User: The target is a Nudix hydrolase domain-containing protein from Pezizomycotina.

Target sequence: MSKANIKGTVTSVEPLDTKDAKWVRLVKISYDDPNSTPRTWESSERLTRPKDSESDGVGIIAVLKAPGQKPAILLQKQYRPPIDKICIEVPAGLIDAGETPEECAIRELKEETGYVGTLAKGDDSGSVSCLMFNDPGFCNTNLNFVHITIDMTLEENKNPVQNLEENEFIECFTVPLDELWETCRKLADEGCGIDARVGTLAEGFRVAKMWGMFK

Starting minibinder: GFEERLARVMEKASEKKKRRIERLLKRARELHASGLISDSEFATLANYAINSASPEAREQAADLAAELLRSATNDDVEEFARMALRYLPR

Co-folded model of the target and the binder:
């Protein structure tokens, strides 16, 4: 099969009446500021977080390890209508009721990319980040990062097969960790959107290099 | 019948689609048997299960899930509606 086109096209943008909205809602939050002054804040909310979960979902920091090769992070290209661009993201998915972030990450990695991964053991802090909020000035959406190692010596990882739904247009690719910042810059110059989580990871490497944290 | 058509859809489905449709149908059957969703509401969800590639079937299921979420007075119906919206494409 030839390489599929994954770019969409925005054809119109119109106001969305509240009665027609399905996946999000707008809210007005009343709160007292630190001086006990009543105030309001307009926000959007994702409607789908399970009641038994603190998190909407996970982002997956998946690092491929292969003998003789530099470690590489798995990224995805996906068209995002709100920005009308192909966006560079980590693999990600929403948590099902009763599922842990770890379980979700392993399941979503397999479903979206075909890779089988295991939880990475770094220091004693485990594989799951603290809860992070995506854009708390605008919305209540959140996630955990889950760190996963993909062992490229495993047979099932030699030729992974995506099992995408008809409405999913996702291209996976890998980037050596030490090339992440420059790759993001190149992709942005070519017209891609860079998801802030990917960009922030890349800037973290740059900050560490600028301040001599890696030897 | 319905079960035969569902079996054919499931045979060809990706693991992700199979898991989502199976979970959706399992809960929809439970709620329907408890009288918490109507015959017509269940029929809309069942139609999506065997016609999940149809944009029309997906839109009807999404409309239903959104209405259930807005109107729910029962926690199980509310959670079902949230699950359905997680599974349906935006």
């Amino acid at each position: 099969m030839s390489k599929a086109n994954i770019k969409g096209t925005v054809t119109s943008v119109e106001p969305l009446d509240t009665k027609d909205a399905k996946w999000v809602r707008l809210v007005k939050i009343s709160y007292d500021d630190p001086n006990s002054t009543p105030r309001t804040w307009e926000s959007s909310e994702r409607l789908t977080r399970p009641k038994d979960s603190e998190s909407d979902g996970v982002g997956i920091i998946a690092v491929l390890k292969a003998p003789g090769q530099k470690p590489a992070i798995l990224l995805q290209k996906q068209y995002r209508p709100p920005i009308d661009k192909i966006c560079i993201e980590v693999p990600a998915g929403l948590i099902d009721a009763g599922e842990t972030p770890e379980e979700c990450a392993i399941r979503e990695l397999k479903e979206e990319t075909g890779y089988v991964g295991t939880l990475a053991k770094g220091d004693d802090s485990g594989s799951v980040s603290c809860l992070m909020f995506n854009d708390p000035g605008f919305c209540n959406t959140n996630l955990n990062f889950v760190h996963i190692t993909i062992d490229m010596t495993l047979e099932e990882n030699k030729n992974p097969v995506q099992n995408l739904e008809e409405n999913e247009f996702i291209e996976c690719f890998t980037v050596p960790l030490d090339e992440l910042w420059e790759t993001c810059r190149k992709l942005a110059d070519e017209g891609c959107g860079i998801d802030a989580r990917v960009g922030t990871l890349a800037e973290g490497f740059r900050v560490a290099k600028m301040w001599g944290m890696f030897k | 019948g319905f079960e035969e058509r569902l079996a054919r859809v499931m045979e060809k489905a990706s693991e992700k689609k199979k898991r989502r449709i199976e979970r959706l149908l399992k809960r929809a059957r439970e709620l329907h048997a408890s009288g918490l969703i109507s015959d017509s509401e269940f029929a809309t969800l069942a139609n999506y299960a065997i016609n999940s590639a149809s944009p029309e079937a997906r839109e009807q299921a999404a409309d239903l899930a959104a209405e259930l979420l807005r109107s729910a007075t029962n926690d199980d119906v509310e959670e079902f509606a949230r699950m359905a919206l997680r599974y349906l494409p935006r």

Advisor: None of these binders has been made or tested, so every structure and outcome is a prediction.

User: The first mutant has the binder swaps Lys16Phe and Leu69Ala. Lys16 lies against target Glu111 and pairs with Glu168, while Leu69 touches target Leu47. What happens?

Advisor: It ranks far worse, with no reliable placement on the target. Phenylalanine probably suits the acidic patch poorly, though the shortened side chain at 69 could also matter.

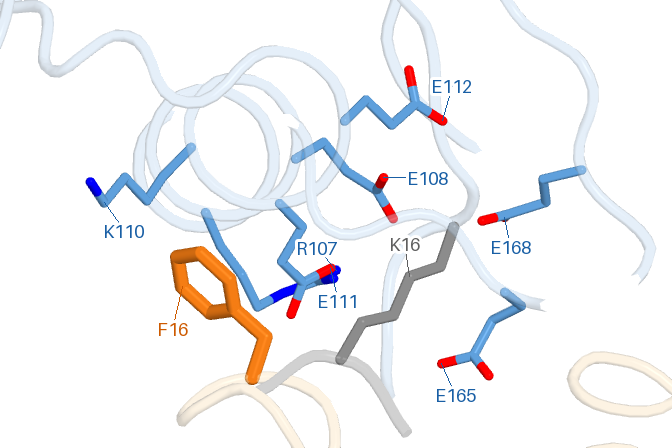
Lys16Phe, overlaid on the earlier design's pose near target Glu111 and Glu168, with the old side chain gray, the new one orange and target residues blue. These views use one predicted model apiece and draw its polar contacts as dashes; a bond that most other predictions lack is treated as absent in the text.

User: What about Ser14Asn? This loop serine touches target Asn163 and hydrogen-bonds to Glu165.

Advisor: Computed binding is essentially unchanged, so serine stays. Asparagine still touches Asn163 but bonds to the backbone of target Leu164, apparently an even trade.

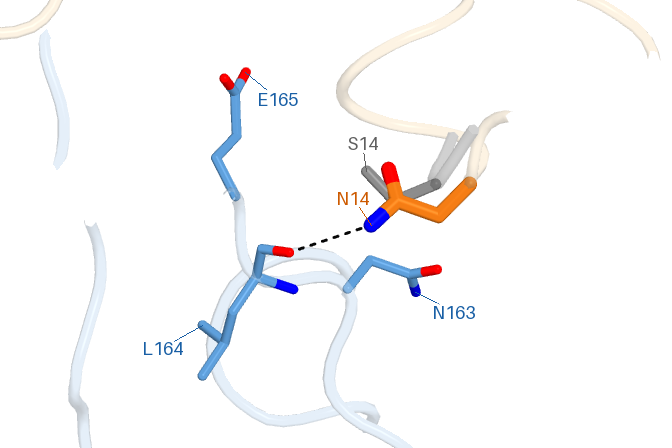
Ser14Asn beside target Asn163, Leu164 and Glu165.

User: And Ala66Leu, where the helical alanine sits against target Lys22?

Advisor: The modelled interface deteriorates. Leucine still meets Lys22, but binder Leu85 loses its packing against target Lys22 and Trp23. The extra bulk may disturb a close fit.

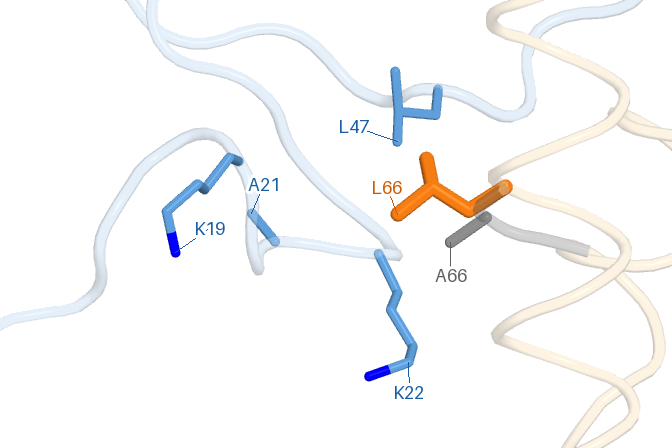
Ala66Leu among target Lys19, Ala21, Lys22 and Leu47.

User: Arg86Ala removes a side chain that hydrogen-bonds to target Thr48's backbone and touches Thr48, Pro50 and Leu94. How does it fare?

Advisor: It ranks about the same and is not adopted. Alanine keeps only the Thr48 contact, so the arginine seems to contribute less than its reach suggests.

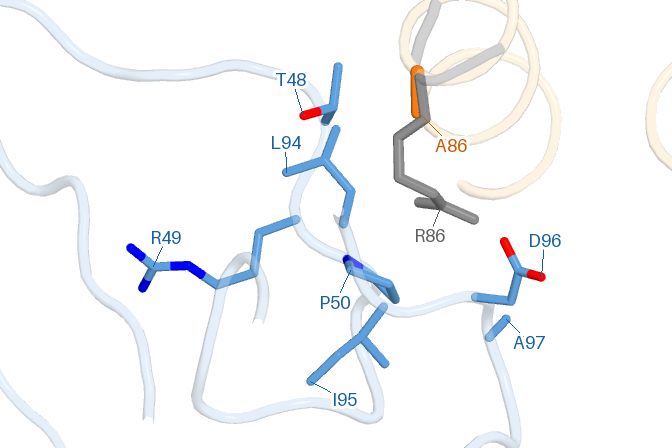
Arg86Ala near target Thr48, Pro50 and Leu94.

User: Take Arg23Ile, Arg82Glu and Leu85Arg together. Arg23 touches target Asp96. Arg82 meets target Thr48 and bonds to Leu47's backbone. Leu85 rests against target Lys22 and Trp23, its backbone bonding to Trp23.

Advisor: Computed binding goes down sharply, and the binder's position becomes uncertain. Putting a positive charge beside Lys22 could hurt, as could losing either arginine, but the effects cannot be separated.

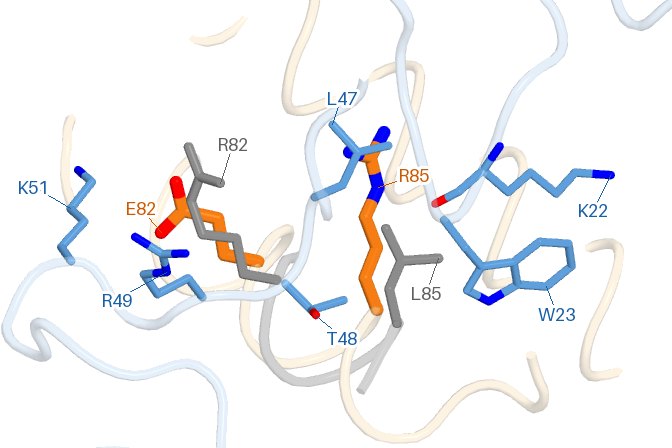
Leu85Arg and Arg82Glu near target Lys22, Trp23, Leu47 and Thr48.

User: What if that leucine against target Lys22 and Trp23 changes alone, as Leu85Val?

Advisor: The mutant ranks worse, again without a dependable pose. Valine is shorter and less comfortable in a helix, so leucine's reach and shape probably matter beyond its hydrophobicity.

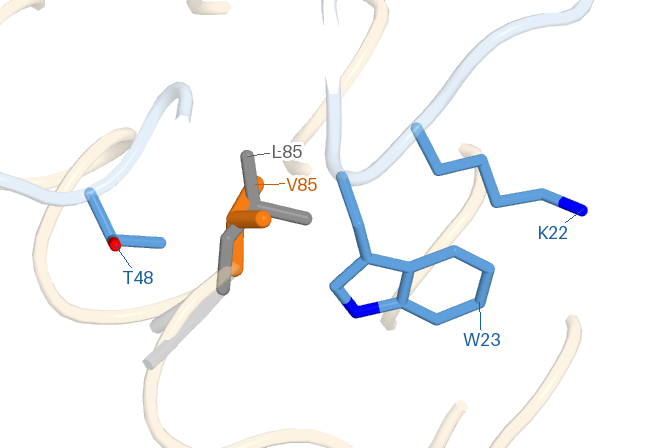
Leu85Val beside target Lys22, Trp23 and Thr48.

User: How about Glu15Leu, Ala53Pro and Pro89Glu? Glu15 has no lasting target contact, Ala53 grazes target Glu166, and Pro89 touches target Asn167.

Advisor: The modelled interface improves, and this becomes the working design. Glu89 lies against target Trp23 and forms a salt bridge with Arg46, while Leu15 and Pro53 make only light contact. Binder Lys16 gains a bridge to target Glu112, and binder Arg20 and Arg58 to target Glu165. Better charge pairing is plausible, though this mutant cannot single out one swap.

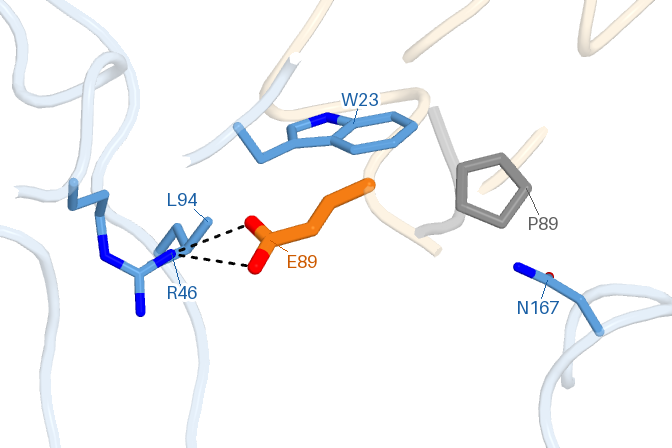
Pro89Glu with target Trp23, Arg46, Leu94 and Asn167.

User: On that design, what does Leu88Ser do? The leucine only brushes target Trp23.

Advisor: Computed binding goes down. Serine brushes Trp23 too, but the bridges from binder Arg20 and Arg58 to target Glu165 disappear. Leucine may support the binder's own packing; its direct contact doesn't explain the result.

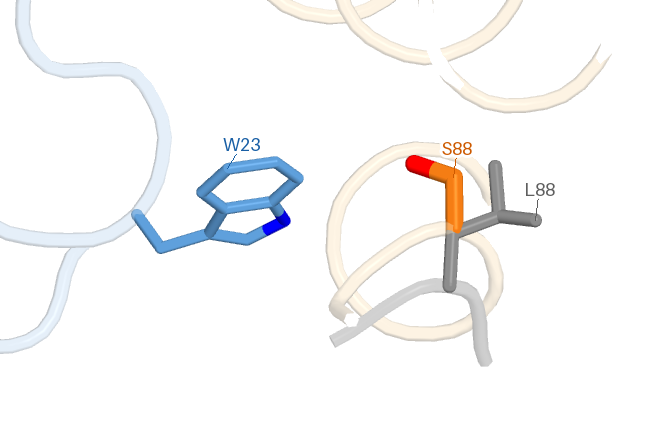
Leu88Ser next to target Trp23.

User: Now pair Arg19Gln with Leu88Phe. Arg19 bridges target Asp96 and Glu111 while lying against Arg107, and Leu88 skims target Trp23.

Advisor: That ranks far worse. Gln19 holds no consistent target contact, and Phe88 still only skims Trp23. Losing the salt bridges is the likelier cause, although the bulky ring may contribute.

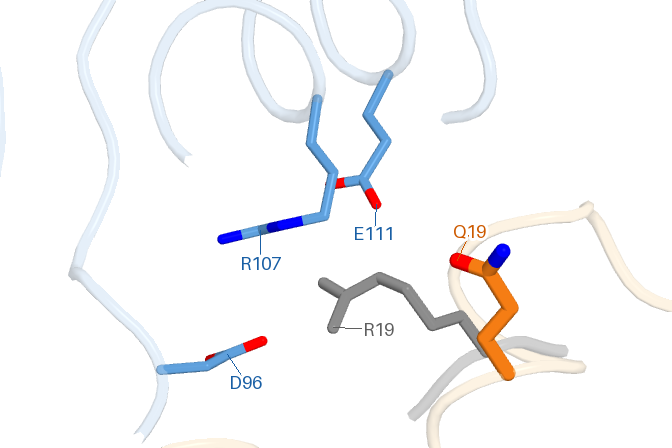
Arg19Gln near target Asp96, Arg107 and Glu111.

User: Back at the alanine against target Lys22, what about Ala66Pro?

Advisor: The modelled interface deteriorates severely, leaving no trustworthy docking. Proline cannot donate the backbone hydrogen bond a helix needs, so it probably distorts this closely fitted stretch.

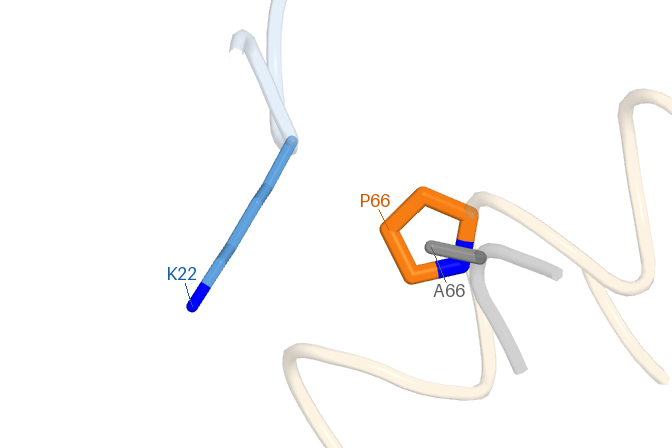
Ala66Pro beside target Lys22.

User: Consider Lys16Arg with Arg23Lys. Lys16 touches target Glu111 and Glu165 and bridges Glu112 and Glu168. Arg23 rests against target Asp96.

Advisor: Computed binding goes up, and both swaps enter the working design. Arg16 forms salt bridges with target Glu108, Glu111, Glu112 and Glu168, and Lys23 now bridges Asp96. Arginine's broad charged tip likely suits the clustered glutamates, but either swap could supply the gain.

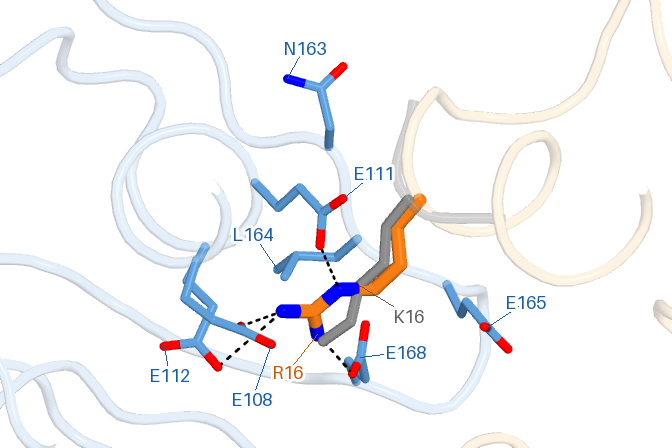
Lys16Arg among target Glu108, Glu111, Glu112 and Glu168.

User: And Ala66Glu plus Leu69Phe? Ala66 still meets target Lys22, while Leu69 now only grazes target Leu47.

Advisor: This mutant ranks worse. Glu66 touches Lys22 without forming a salt bridge, Phe69 merely grazes Leu47, and binder Asp75 loses its bridge to target Lys51. That fits a preference for alanine at 66, though phenylalanine may share the blame.

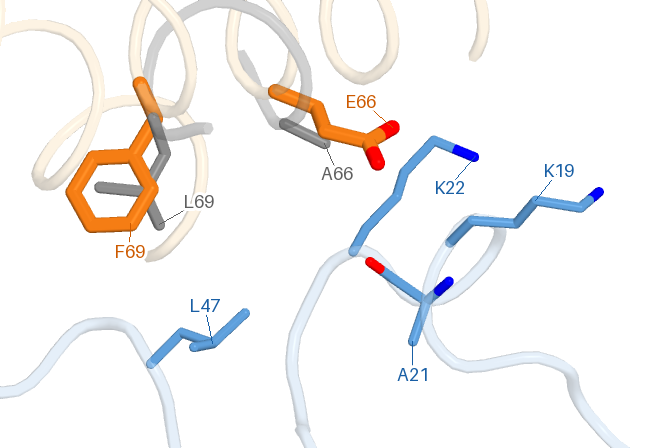
Ala66Glu and Leu69Phe near target Lys22 and Leu47.

User: What of Arg82Ile and Tyr87Phe? Arg82 touches target Thr48 and bonds to Leu47's backbone, and Tyr87 touches and hydrogen-bonds to target Asp96.

Advisor: Computed binding goes down. Ile82 retains the Thr48 contact and Phe87 hardly reaches Asp96. Neither side chain can donate a hydrogen bond, and either loss could be responsible.

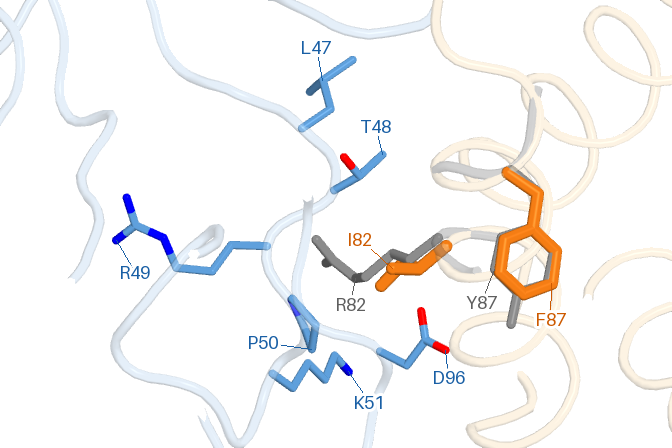
Arg82Ile and Tyr87Phe with target Leu47, Thr48 and Asp96.

User: Suppose Ser14Asn goes into the current working design, where serine touches target Asn163 and bonds to Leu164's backbone.

Advisor: This time it ranks better and is carried forward. Asparagine makes the same contacts, but binder Leu15 settles against target Glu111 and forms a backbone hydrogen bond to Asn163, which binder Arg16 now touches too. Since the swap was neutral earlier, its benefit probably depends on changes made since, perhaps these neighbours.

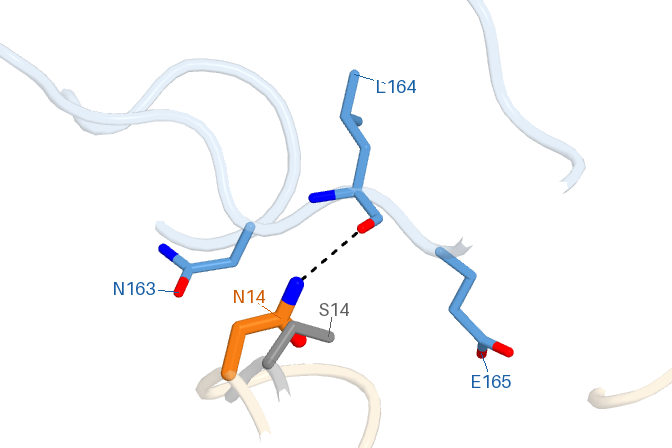
Ser14Asn alongside target Asn163, Leu164 and Glu165.

User: Glu89Pro restores the starting residue where glutamate touches target Trp23 and bridges Arg46. What follows?

Advisor: The modelled interface deteriorates. Proline only brushes target Trp23 and Asn167, and the salt bridge is gone. This isolates position 89 and suggests that glutamate contributed to the earlier combined gain.

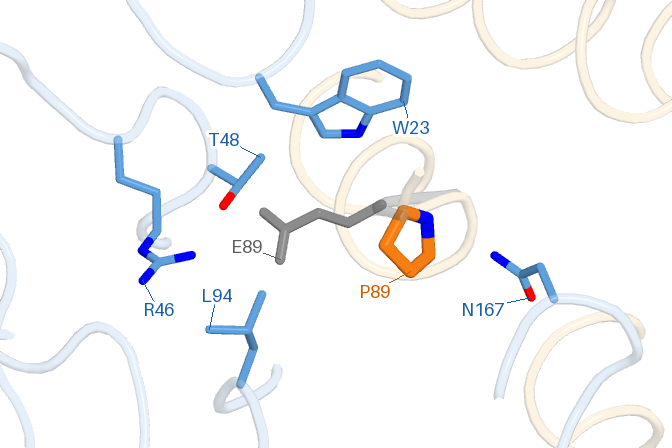
Glu89Pro near target Trp23, Arg46 and Asn167.

User: How do Glu79Ser, Arg82Gln and Leu88Val fare together? Glu79 lies against target Lys51 and bonds to its backbone, Arg82 engages target Leu47 and Thr48, and Leu88 grazes target Trp23.

Advisor: The mutant ranks worse. Ser79 loses steady contact with the target, whereas Gln82 keeps arginine's contacts and Val88 still grazes Trp23. Serine may be too short to reach Lys51, but the other swaps could also cost something, as changing Leu88 alone did.

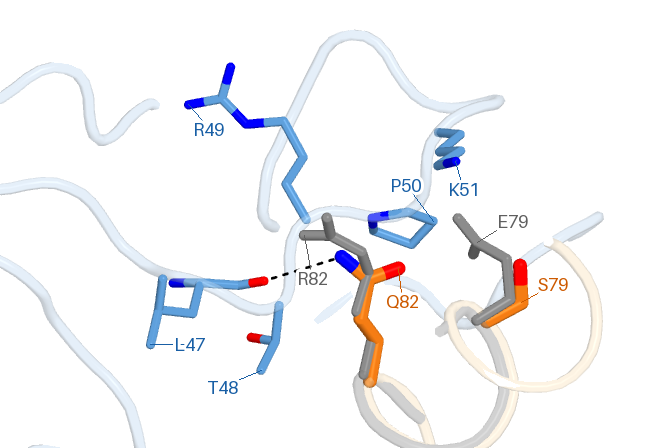
Arg82Gln and Glu79Ser beside target Leu47, Thr48 and Lys51.

User: Which design is best overall?

Advisor: The working design with Ser14Asn, Glu15Leu, Lys16Arg, Arg23Lys, Ala53Pro and Pro89Glu. It ranks far better than the start, and its interface is confidently predicted.

Final sequence: GFEERLARVMEKANLRKKRRIEKLLKRARELHASGLISDSEFATLANYAINSPSPEAREQAADLAAELLRSATNDDVEEFARMALRYLER

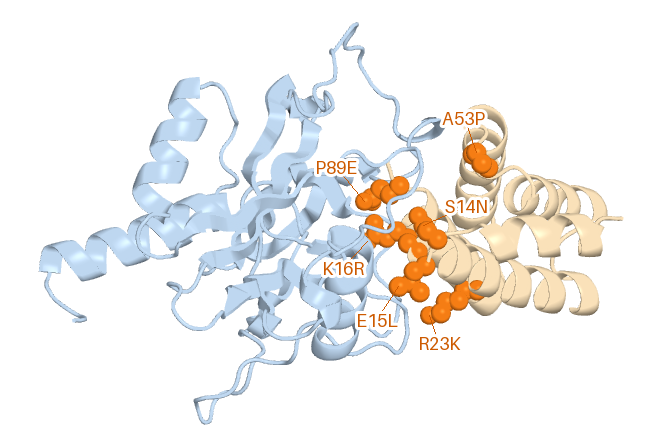
The whole final complex, with the target pale blue, the binder pale orange and side chains that differ from the start as orange spheres.

User: So what does this target want from a binder?

Advisor: The predictions favor positive side chains facing its acidic surface: binder Arg16 among target Glu108, Glu111, Glu112 and Glu168, binder Arg19 at target Asp96 and Glu111, and binder Lys23 at target Asp96. These preferences come from combined swaps, as does the case for hydrogen-bonding side chains at binder positions 79, 82 and 87.

Single swaps give firmer support for glutamate at binder position 89, opposite target Arg46, for small alanine at 66 against target Lys22, and for leucine at 85 and 88 near target Trp23. Asparagine at 14 helps only in the later design, while binder Arg86 appears dispensable in the starting one.

The predictions argue against bulk or proline at 66, shortening Leu85, a small polar residue at 88 and, more tentatively, removing the positive charge at 16 or 19.